The target is a probable chorismate pyruvate-lyase from Endonucleobacter.

Target sequence: MSFFHHSNLSWQPFRLIREALPADIKDLLLDRGSLTEKLKKKYRDAFTVSVIRHSWAKPSLSEQQFLGNNDSEFSIREVLLICGGRPRVFARSVFPRCSVNGPNEGLLKLGNKPLGEFLFSHINLTRGAIELAKLPASQFNKHLGYQYTDETTWGRRSLLHLNDKPISVCEFFLPEPKQ

Starting antibody Fv, numbered sequentially along each chain: VH: QVQLQESGPGLVKPSETLSLTCTVSGGSIINRYILWGWIRQPPGKGLEWIGSINYSGITLYNPSLKSRVTISVDTSKNQFSLKMNSMTAADTAVYYCARVDLGYDPNNPYYEYTYFTYWGQGTLVTVSS VL: QSALTQPPSVSGAPGQRVAISCTGSSANTGDLTYVHWYQQLPRTAPKLLIYGGNSRPSGVPDRFSGSQSGTSASLVITGLQPEDEADYFCQSDYKKTVNTVFGTGTKVTVL

Here is the predicted structure of the unmutated complex.
Amino acid sequence: MSFFHHSNLSWQPFRLIREALPADIKDLLLDRGSLTEKLKKKYRDAFTVSVIRHSWAKPSLSEQQFLGNNDSEFSIREVLLICGGRPRVFARSVFPRCSVNGPNEGLLKLGNKPLGEFLFSHINLTRGAIELAKLPASQFNKHLGYQYTDETTWGRRSLLHLNDKPISVCEFFLPEPKQ
Amino acid sequence: QVQLQESGPGLVKPSETLSLTCTVSGGSIINRYILWGWIRQPPGKGLEWIGSINYSGITLYNPSLKSRVTISVDTSKNQFSLKMNSMTAADTAVYYCARVDLGYDPNNPYYEYTYFTYWGQGTLVTVSS
Amino acid sequence: QSALTQPPSVSGAPGQRVAISCTGSSANTGDLTYVHWYQQLPRTAPKLLIYGGNSRPSGVPDRFSGSQSGTSASLVITGLQPEDEADYFCQSDYKKTVNTVFGTGTKVTVL
Repeated sequence: MSFFHHSNLSWQPFRLIREALPADIKDLLLDRGSLTEKLKKKYRDAFTVSVIRHSWAKPSLSEQQFLGNNDSEFSIREVLLICGGRPRVFARSVFPRCSVNGPNEGLLKLGNKPLGEFLFSHINLTRGAIELAKLPASQFNKHLGYQYTDETTWGRRSLLHLNDKPISVCEFFLPEPKQ
Repeated sequence: QVQLQESGPGLVKPSETLSLTCTVSGGSIINRYILWGWIRQPPGKGLEWIGSINYSGITLYNPSLKSRVTISVDTSKNQFSLKMNSMTAADTAVYYCARVDLGYDPNNPYYEYTYFTYWGQGTLVTVSS
Repeated sequence: QSALTQPPSVSGAPGQRVAISCTGSSANTGDLTYVHWYQQLPRTAPKLLIYGGNSRPSGVPDRFSGSQSGTSASLVITGLQPEDEADYFCQSDYKKTVNTVFGTGTKVTVL
């Protein structure tokens, strides 16, 4: 939570970072299929979603600017994608109030259901800007309660429009924790 | 409204380093979806992109020139600069700085594109002894 | 490195239609993203004429239009005017690289 407000996250357009990405991260990001489907296929019954929180909260200024800064209230959902008993992805979704009304009400009721499955079941989903950032994995230690080293982890944030309303989805690809 | 102005020497000796600066006025160099680019045009010939930089210092270079080009940015002066090593007569050209806008393919946002919205007047750089 | 190919010149009388092609290399680069067009009057810097394939900046007349498919694009000038006599350059990015490339340039002559 605090690192989204105070961290040195530098979100950059994909074009600027594309050639610096490790090959395995680049392949994962450029796969046009659902991240959730790919992980479920690889891990089958060992894939679960662990909800860290889903509540009304104030997002960072960067997140508000990325969304277009149209609202005073935001629903924030943070989850871990647990694959083979290990956290593989930290995901943070930011939903302005205008984006969870009416046909989008299901966003508030996701529980532990994968967001990707919900989004890709809708005909009126469009994709907008994609940005990348890197930070030391140890920045997650306090927030997630794991013991990562300072190795680089990469994150993606995506601007999406569901029934013409903006949402943002951020995913960080976590390394193996050292314990 | 945004204006760009190149500055630097018009004459460079062979094997020496070209150094040019572009001063941006009428707008801030700090913008997440704007790059700042260098393009050159040999007399009577076409345009060649040299490279681009964003406000945070991340660069993209033409692969054919990358080994001898460095682009930098100074946000406190609202400026960006080009250095090109090992100049030869083939590098004689008008050098332009330009604002570069970044756009997205609406069908696939991973297919980003760039275009040059505002150009400086250009400065002729002659490589001669 | 691989410049986009344009015809060296085209000509037309005032009021006529001229078209300028812009074609990318097919080898190792894939399709183009959107193609952009620049007008360069004699002894001046290029000016953006068309961006995003067919969008016109403020102040560009609607007699200028663009279209594209795959690795090819076209700039069309209808109702050709004497002031349209200039060099025209296309520019694009290939989808599979971060390389930005310009076309070889086309001189438009108004007869």

All structures and binding outcomes here are computed predictions, not measurements.

The first variant is VL Val98Pro. In CDR-L3, Val98 rests against target Arg15 and Glu19, and its backbone hydrogen-bonds to Arg15. Predicted binding is weaker than for the starting design, which remains the incumbent. The variant has no reliably modelled pose, so contacts cannot explain the loss.

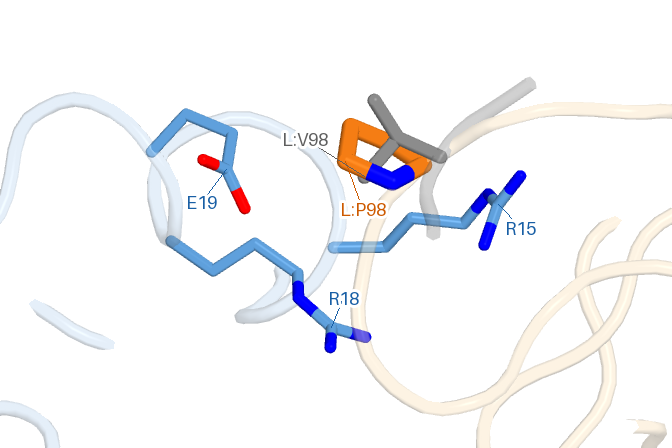
VL Val98Pro is shown near target Arg15, Arg18 and Glu19, with the old side chain gray, the new one orange and target residues blue. Dashes in these pictures mark polar contacts in a single prediction; the text follows the consensus of the predictions, so the two can differ.

VH Tyr110Leu alters a CDR-H3 residue that lies against target Phe14, Leu29, Leu30 and Ile130 and hydrogen-bonds to Arg156 and the Leu29 backbone. The substitution is predicted to impair binding and is dropped. The pose is again too uncertain to read. Leucine is hydrophobic, but it lacks the broad ring and the hydroxyl that probably suit tyrosine to this nonpolar patch with polar edges.

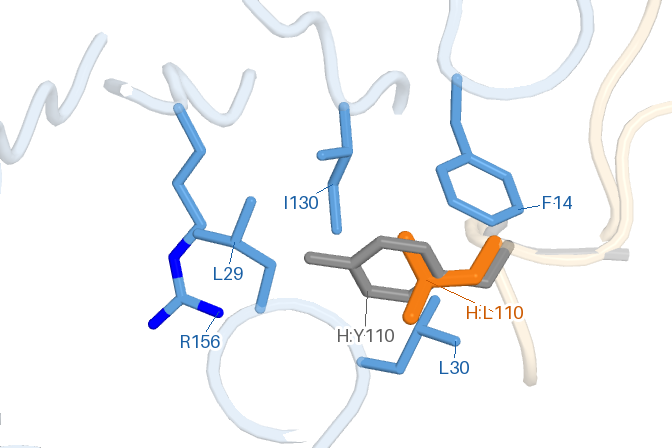
VH Tyr110Leu is shown with target Phe14, Leu29, Leu30, Ile130 and Arg156.

Next comes VH Tyr33Trp + Glu112Gln. Tyr33, in CDR-H1, touches target Pro13 and hydrogen-bonds to Glu131. Glu112, in CDR-H3, sits against target Phe14 and Arg15 and hydrogen-bonds to their backbone. Predicted binding is much stronger, and this variant becomes the incumbent.

Trp33 keeps the tyrosine's interactions and spreads onto target Ala129 and Glu131. Gln112 still holds the Phe14 and Arg15 backbone and adds a hydrogen bond to that of Ile130. An amide can donate as well as accept hydrogen bonds, which may let it link the target's helix and strand without burying a charge. The larger indole may also help, and the credit cannot be divided between the substitutions.

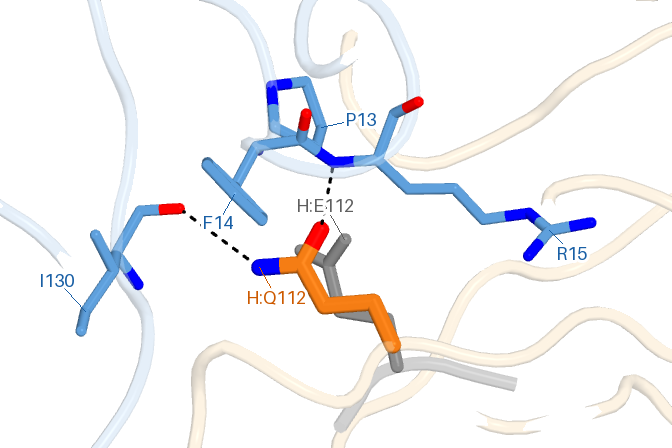
VH Glu112Gln is shown with target Pro13, Phe14, Arg15 and Ile130.

VH Ile29Met changes a CDR-H1 residue with no lasting target contact. The predicted effect is positive, so Met29 joins the incumbent. Methionine makes no lasting contact either, and VH Leu102 stops touching target Leu16. The contacts do not explain the gain, though an indirect effect on loop shape is possible.

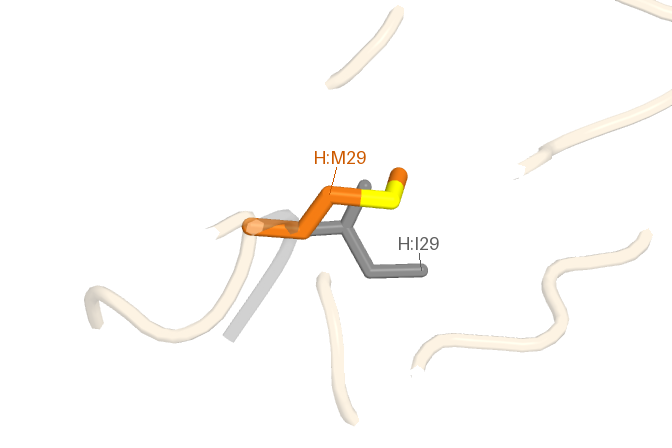
VH Ile29Met is shown, with no target residue close enough to draw.

VL Asp93Ser replaces a CDR-L3 carboxylate that lies against target Arg15 and forms a salt bridge with it. This variant is a poorer predicted binder and is set aside. Ser93 hydrogen-bonds to Arg15, and VL Val98 gains contact with Arg15 and Arg18. A neutral hydroxyl probably cannot make up for removing the arginine's only salt bridge to the binder.

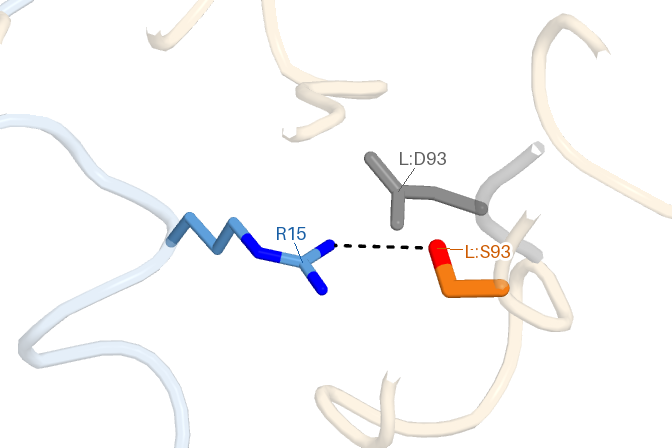
VL Asp93Ser is shown beside target Arg15.

In VH Thr114Glu + VL Lys96Ser, the CDR-H3 threonine touches target Arg15, while the CDR-L3 lysine only grazes Arg18 and Glu19. The pair is expected to help binding, and both are carried forward. Glu114 keeps the contact with Arg15 and adds a salt bridge, so VH and VL each supply an acidic partner. Ser96 just brushes Arg18. The salt bridge is a plausible source of the gain, but removing a positive charge near Arg18 could also contribute.

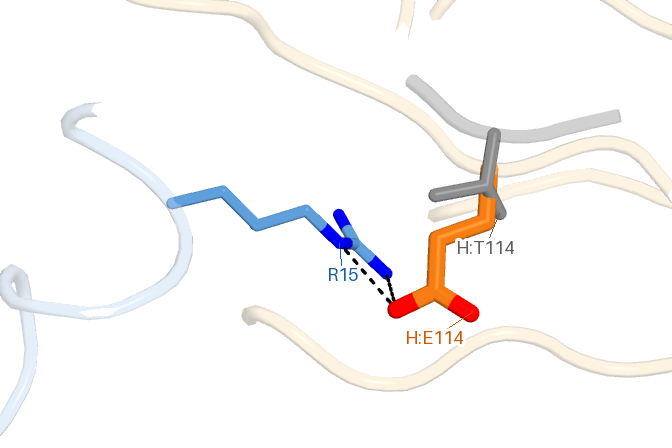
VH Thr114Glu is shown beside target Arg15.

VH Asn107Tyr + Glu114Trp replaces a CDR-H3 asparagine that skims target Arg127, along with the glutamate paired to Arg15. Predicted binding is weaker, and the incumbent stays. Tyr107 finds no stable contact. Trp114 lies against Arg15 without a salt bridge, and VH Leu60 loses target Arg15 and Leu16 while VH Leu102 picks them up. Lost charge pairing and added bulk are likely causes, although Tyr107 may share the blame.

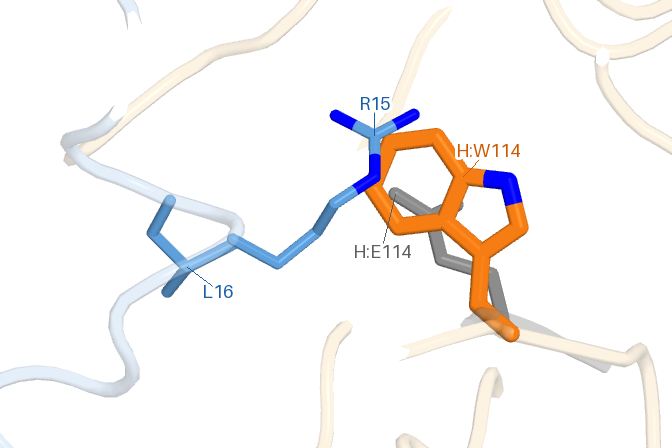
VH Glu114Trp is shown with target Arg15 and Leu16.

VL Asp93Ser is now tried on the incumbent carrying VH Glu114, where Asp93 still forms a salt bridge with target Arg15. Predicted binding is about the same, and the substitution is not kept. Ser93 hydrogen-bonds to Arg15 as before. Glu114 probably supplies enough countercharge to make the aspartate dispensable, showing how a substitution's cost can depend on its neighbours.

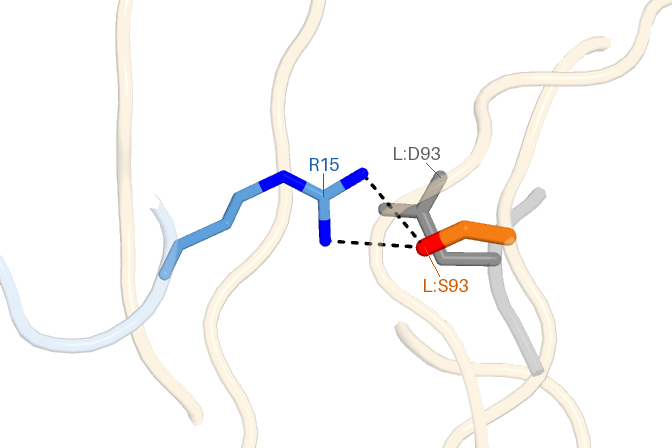
VL Asp93Ser is shown with target Arg15.

VL Tyr94Phe + Val98Pro pairs two CDR-L3 substitutions. Tyr94 has no persistent target contact, while Val98 touches target Arg15 and Arg18 and hydrogen-bonds to Arg15 through its backbone. The predicted effect is neutral, so the incumbent stands. Phe94 also stays off the target. Pro98 retains the backbone bond, presumably through its carbonyl, and rests against Arg15 and Glu19. Proline hurt predicted binding in the starting design, so the improved interface may accommodate it better.

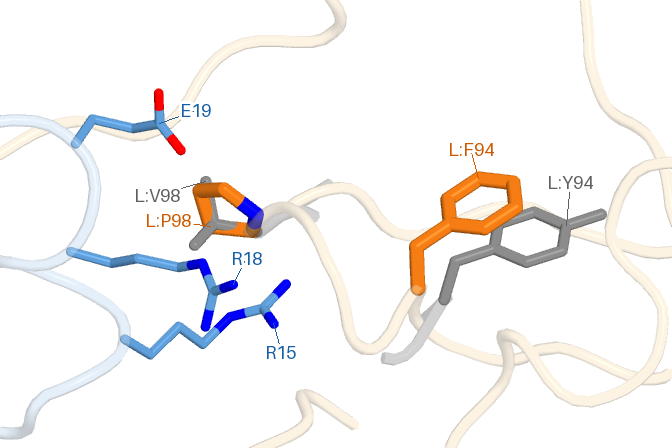
VL Tyr94Phe + Val98Pro is shown with target Arg15, Arg18 and Glu19.

VL Tyr34Phe + Val98Pro changes the same valine beside target Arg15 and Arg18, plus a CDR-L1 tyrosine without sustained target contact. This variant is a comparable predicted binder and is not adopted. Phe34 remains outside the interface, and Pro98 again meets Arg15 and Glu19 with the backbone bond intact. The tyrosine's hydroxyl appears to contribute little.

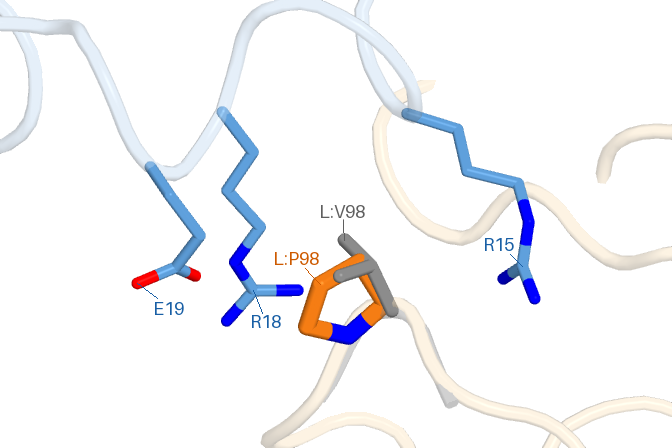
VL Val98Pro is shown with target Arg15, Arg18 and Glu19.

VH Asn107Arg + VL Val98Pro replaces the asparagine at the edge of target Arg127 and the valine against Arg15 and Arg18. The pair is expected neither to help nor to hurt binding, and the incumbent is retained. Arg107 only skims Arg127, perhaps too loosely for the like charges to matter. Pro98 touches target Glu19 and keeps the backbone bond to Arg15.

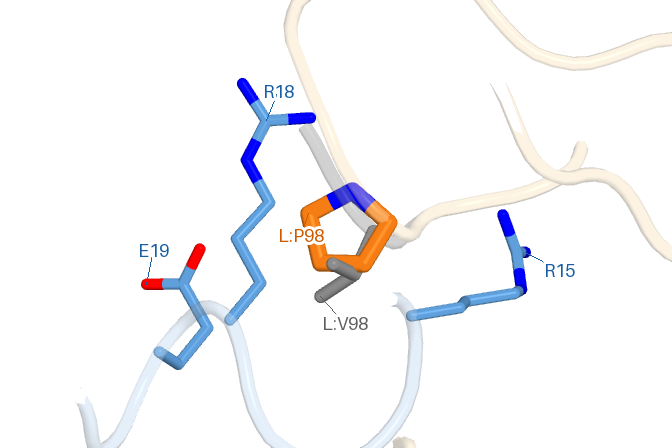
VL Val98Pro is shown near target Arg15, Arg18 and Glu19.

VL Tyr94Phe alone removes the hydroxyl from a residue with no regular target contact. Predicted binding is essentially unchanged, and Tyr94 stays. Phe94 does not engage the target either. Nearby, VL Val98 gains contact with target Glu19 and loses its backbone bond to Arg15, suggesting that this bond is not essential here.

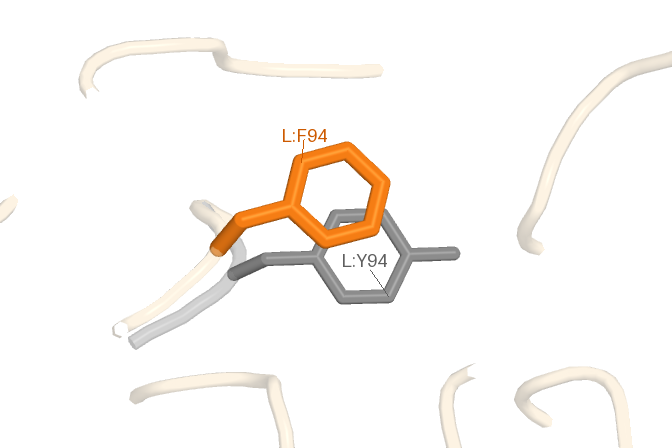
VL Tyr94Phe is shown, with no target residue near enough to draw.

VL Thr100Val alters a CDR-L3 residue that, in the incumbent, only brushes target Arg15. The predicted effect is negligible, and the substitution is left out. Valine is similar in shape and makes the same glancing contact, so the threonine's hydroxyl probably does little at this stage.

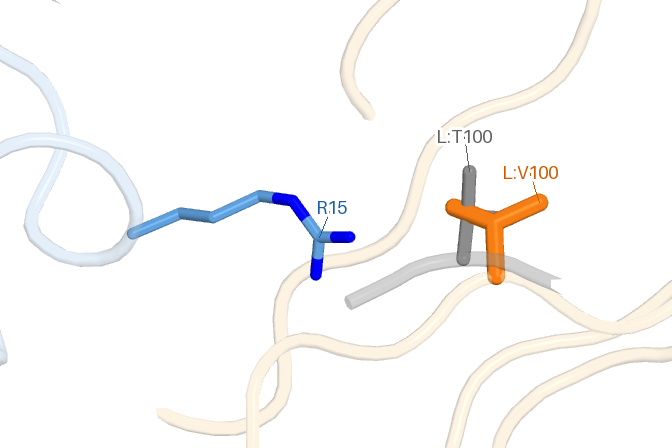
VL Thr100Val is shown beside target Arg15.

VH Asn54Thr changes a CDR-H2 residue that hydrogen-bonds to target Gln12 and touches Leu16. It is predicted to impair binding, so the incumbent holds. Thr54 still touches Leu16 but loses the bond to Gln12. VH Ser56 loses its own bond to Gln12, and VH Arg32 loses contact with target Trp11. The branched threonine probably cannot reproduce the amide's reach and geometry, which loosens the surrounding contacts.

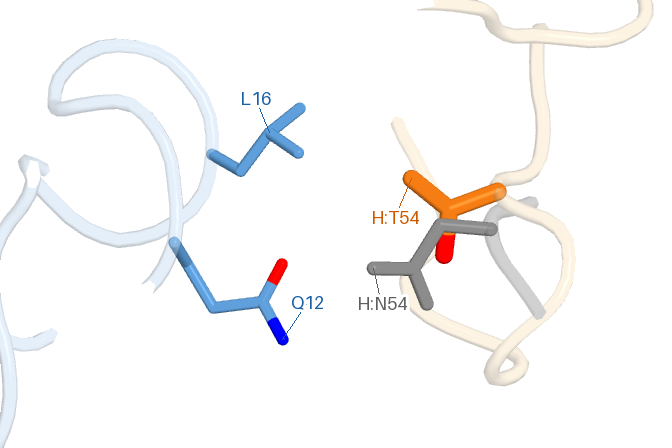
VH Asn54Thr is shown with target Gln12 and Leu16.

The best design overall carries VH Ile29Met + Tyr33Trp + Glu112Gln + Thr114Glu and VL Lys96Ser. It is a far better predicted binder than the starting design, with a confidently modelled interface.

Final sequence: VH: QVQLQESGPGLVKPSETLSLTCTVSGGSMINRWILWGWIRQPPGKGLEWIGSINYSGITLYNPSLKSRVTISVDTSKNQFSLKMNSMTAADTAVYYCARVDLGYDPNNPYYQYEYFTYWGQGTLVTVSS VL: QSALTQPPSVSGAPGQRVAISCTGSSANTGDLTYVHWYQQLPRTAPKLLIYGGNSRPSGVPDRFSGSQSGTSASLVITGLQPEDEADYFCQSDYKSTVNTVFGTGTKVTVL

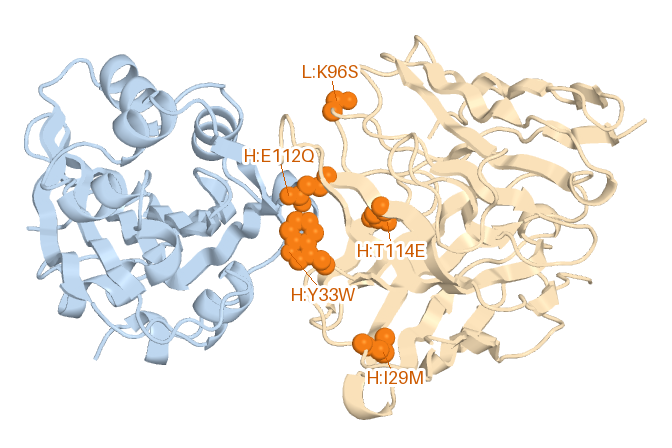
The final complex is shown with the target pale blue, the binder pale orange and side chains that differ from the start as orange spheres.

The predictions favor a binder that grips the target's helix around Phe14, Arg15 and Leu16, together with the preceding loop and the strand from Arg127 to Glu131. Target Arg15 calls for an acidic partner, supplied by VH Glu114 and VL Asp93, the latter apparently replaceable once the former is present. Tyrosine at VH 110 suits the target's Phe14, Leu29, Leu30 and Ile130 patch and reaches Arg156. Asparagine at VH 54, alongside Ser56, suits target Gln12. The largest predicted gain comes jointly from VH Trp33, covering target Pro13, Ala129 and Glu131, and VH Gln112, linking the helix and strand backbones. Methionine is favored at VH 29 for reasons that remain unclear.

The tested substitutions at VL 34, 94 and 100 offer no predicted gain, and proline at VL 98 is at best neutral. The predictions argue against leaving target Arg15 without a countercharge, exchanging VH Tyr110 for leucine or breaking the hydrogen bonds to target Gln12, and probably against a bulky aromatic at VH 114.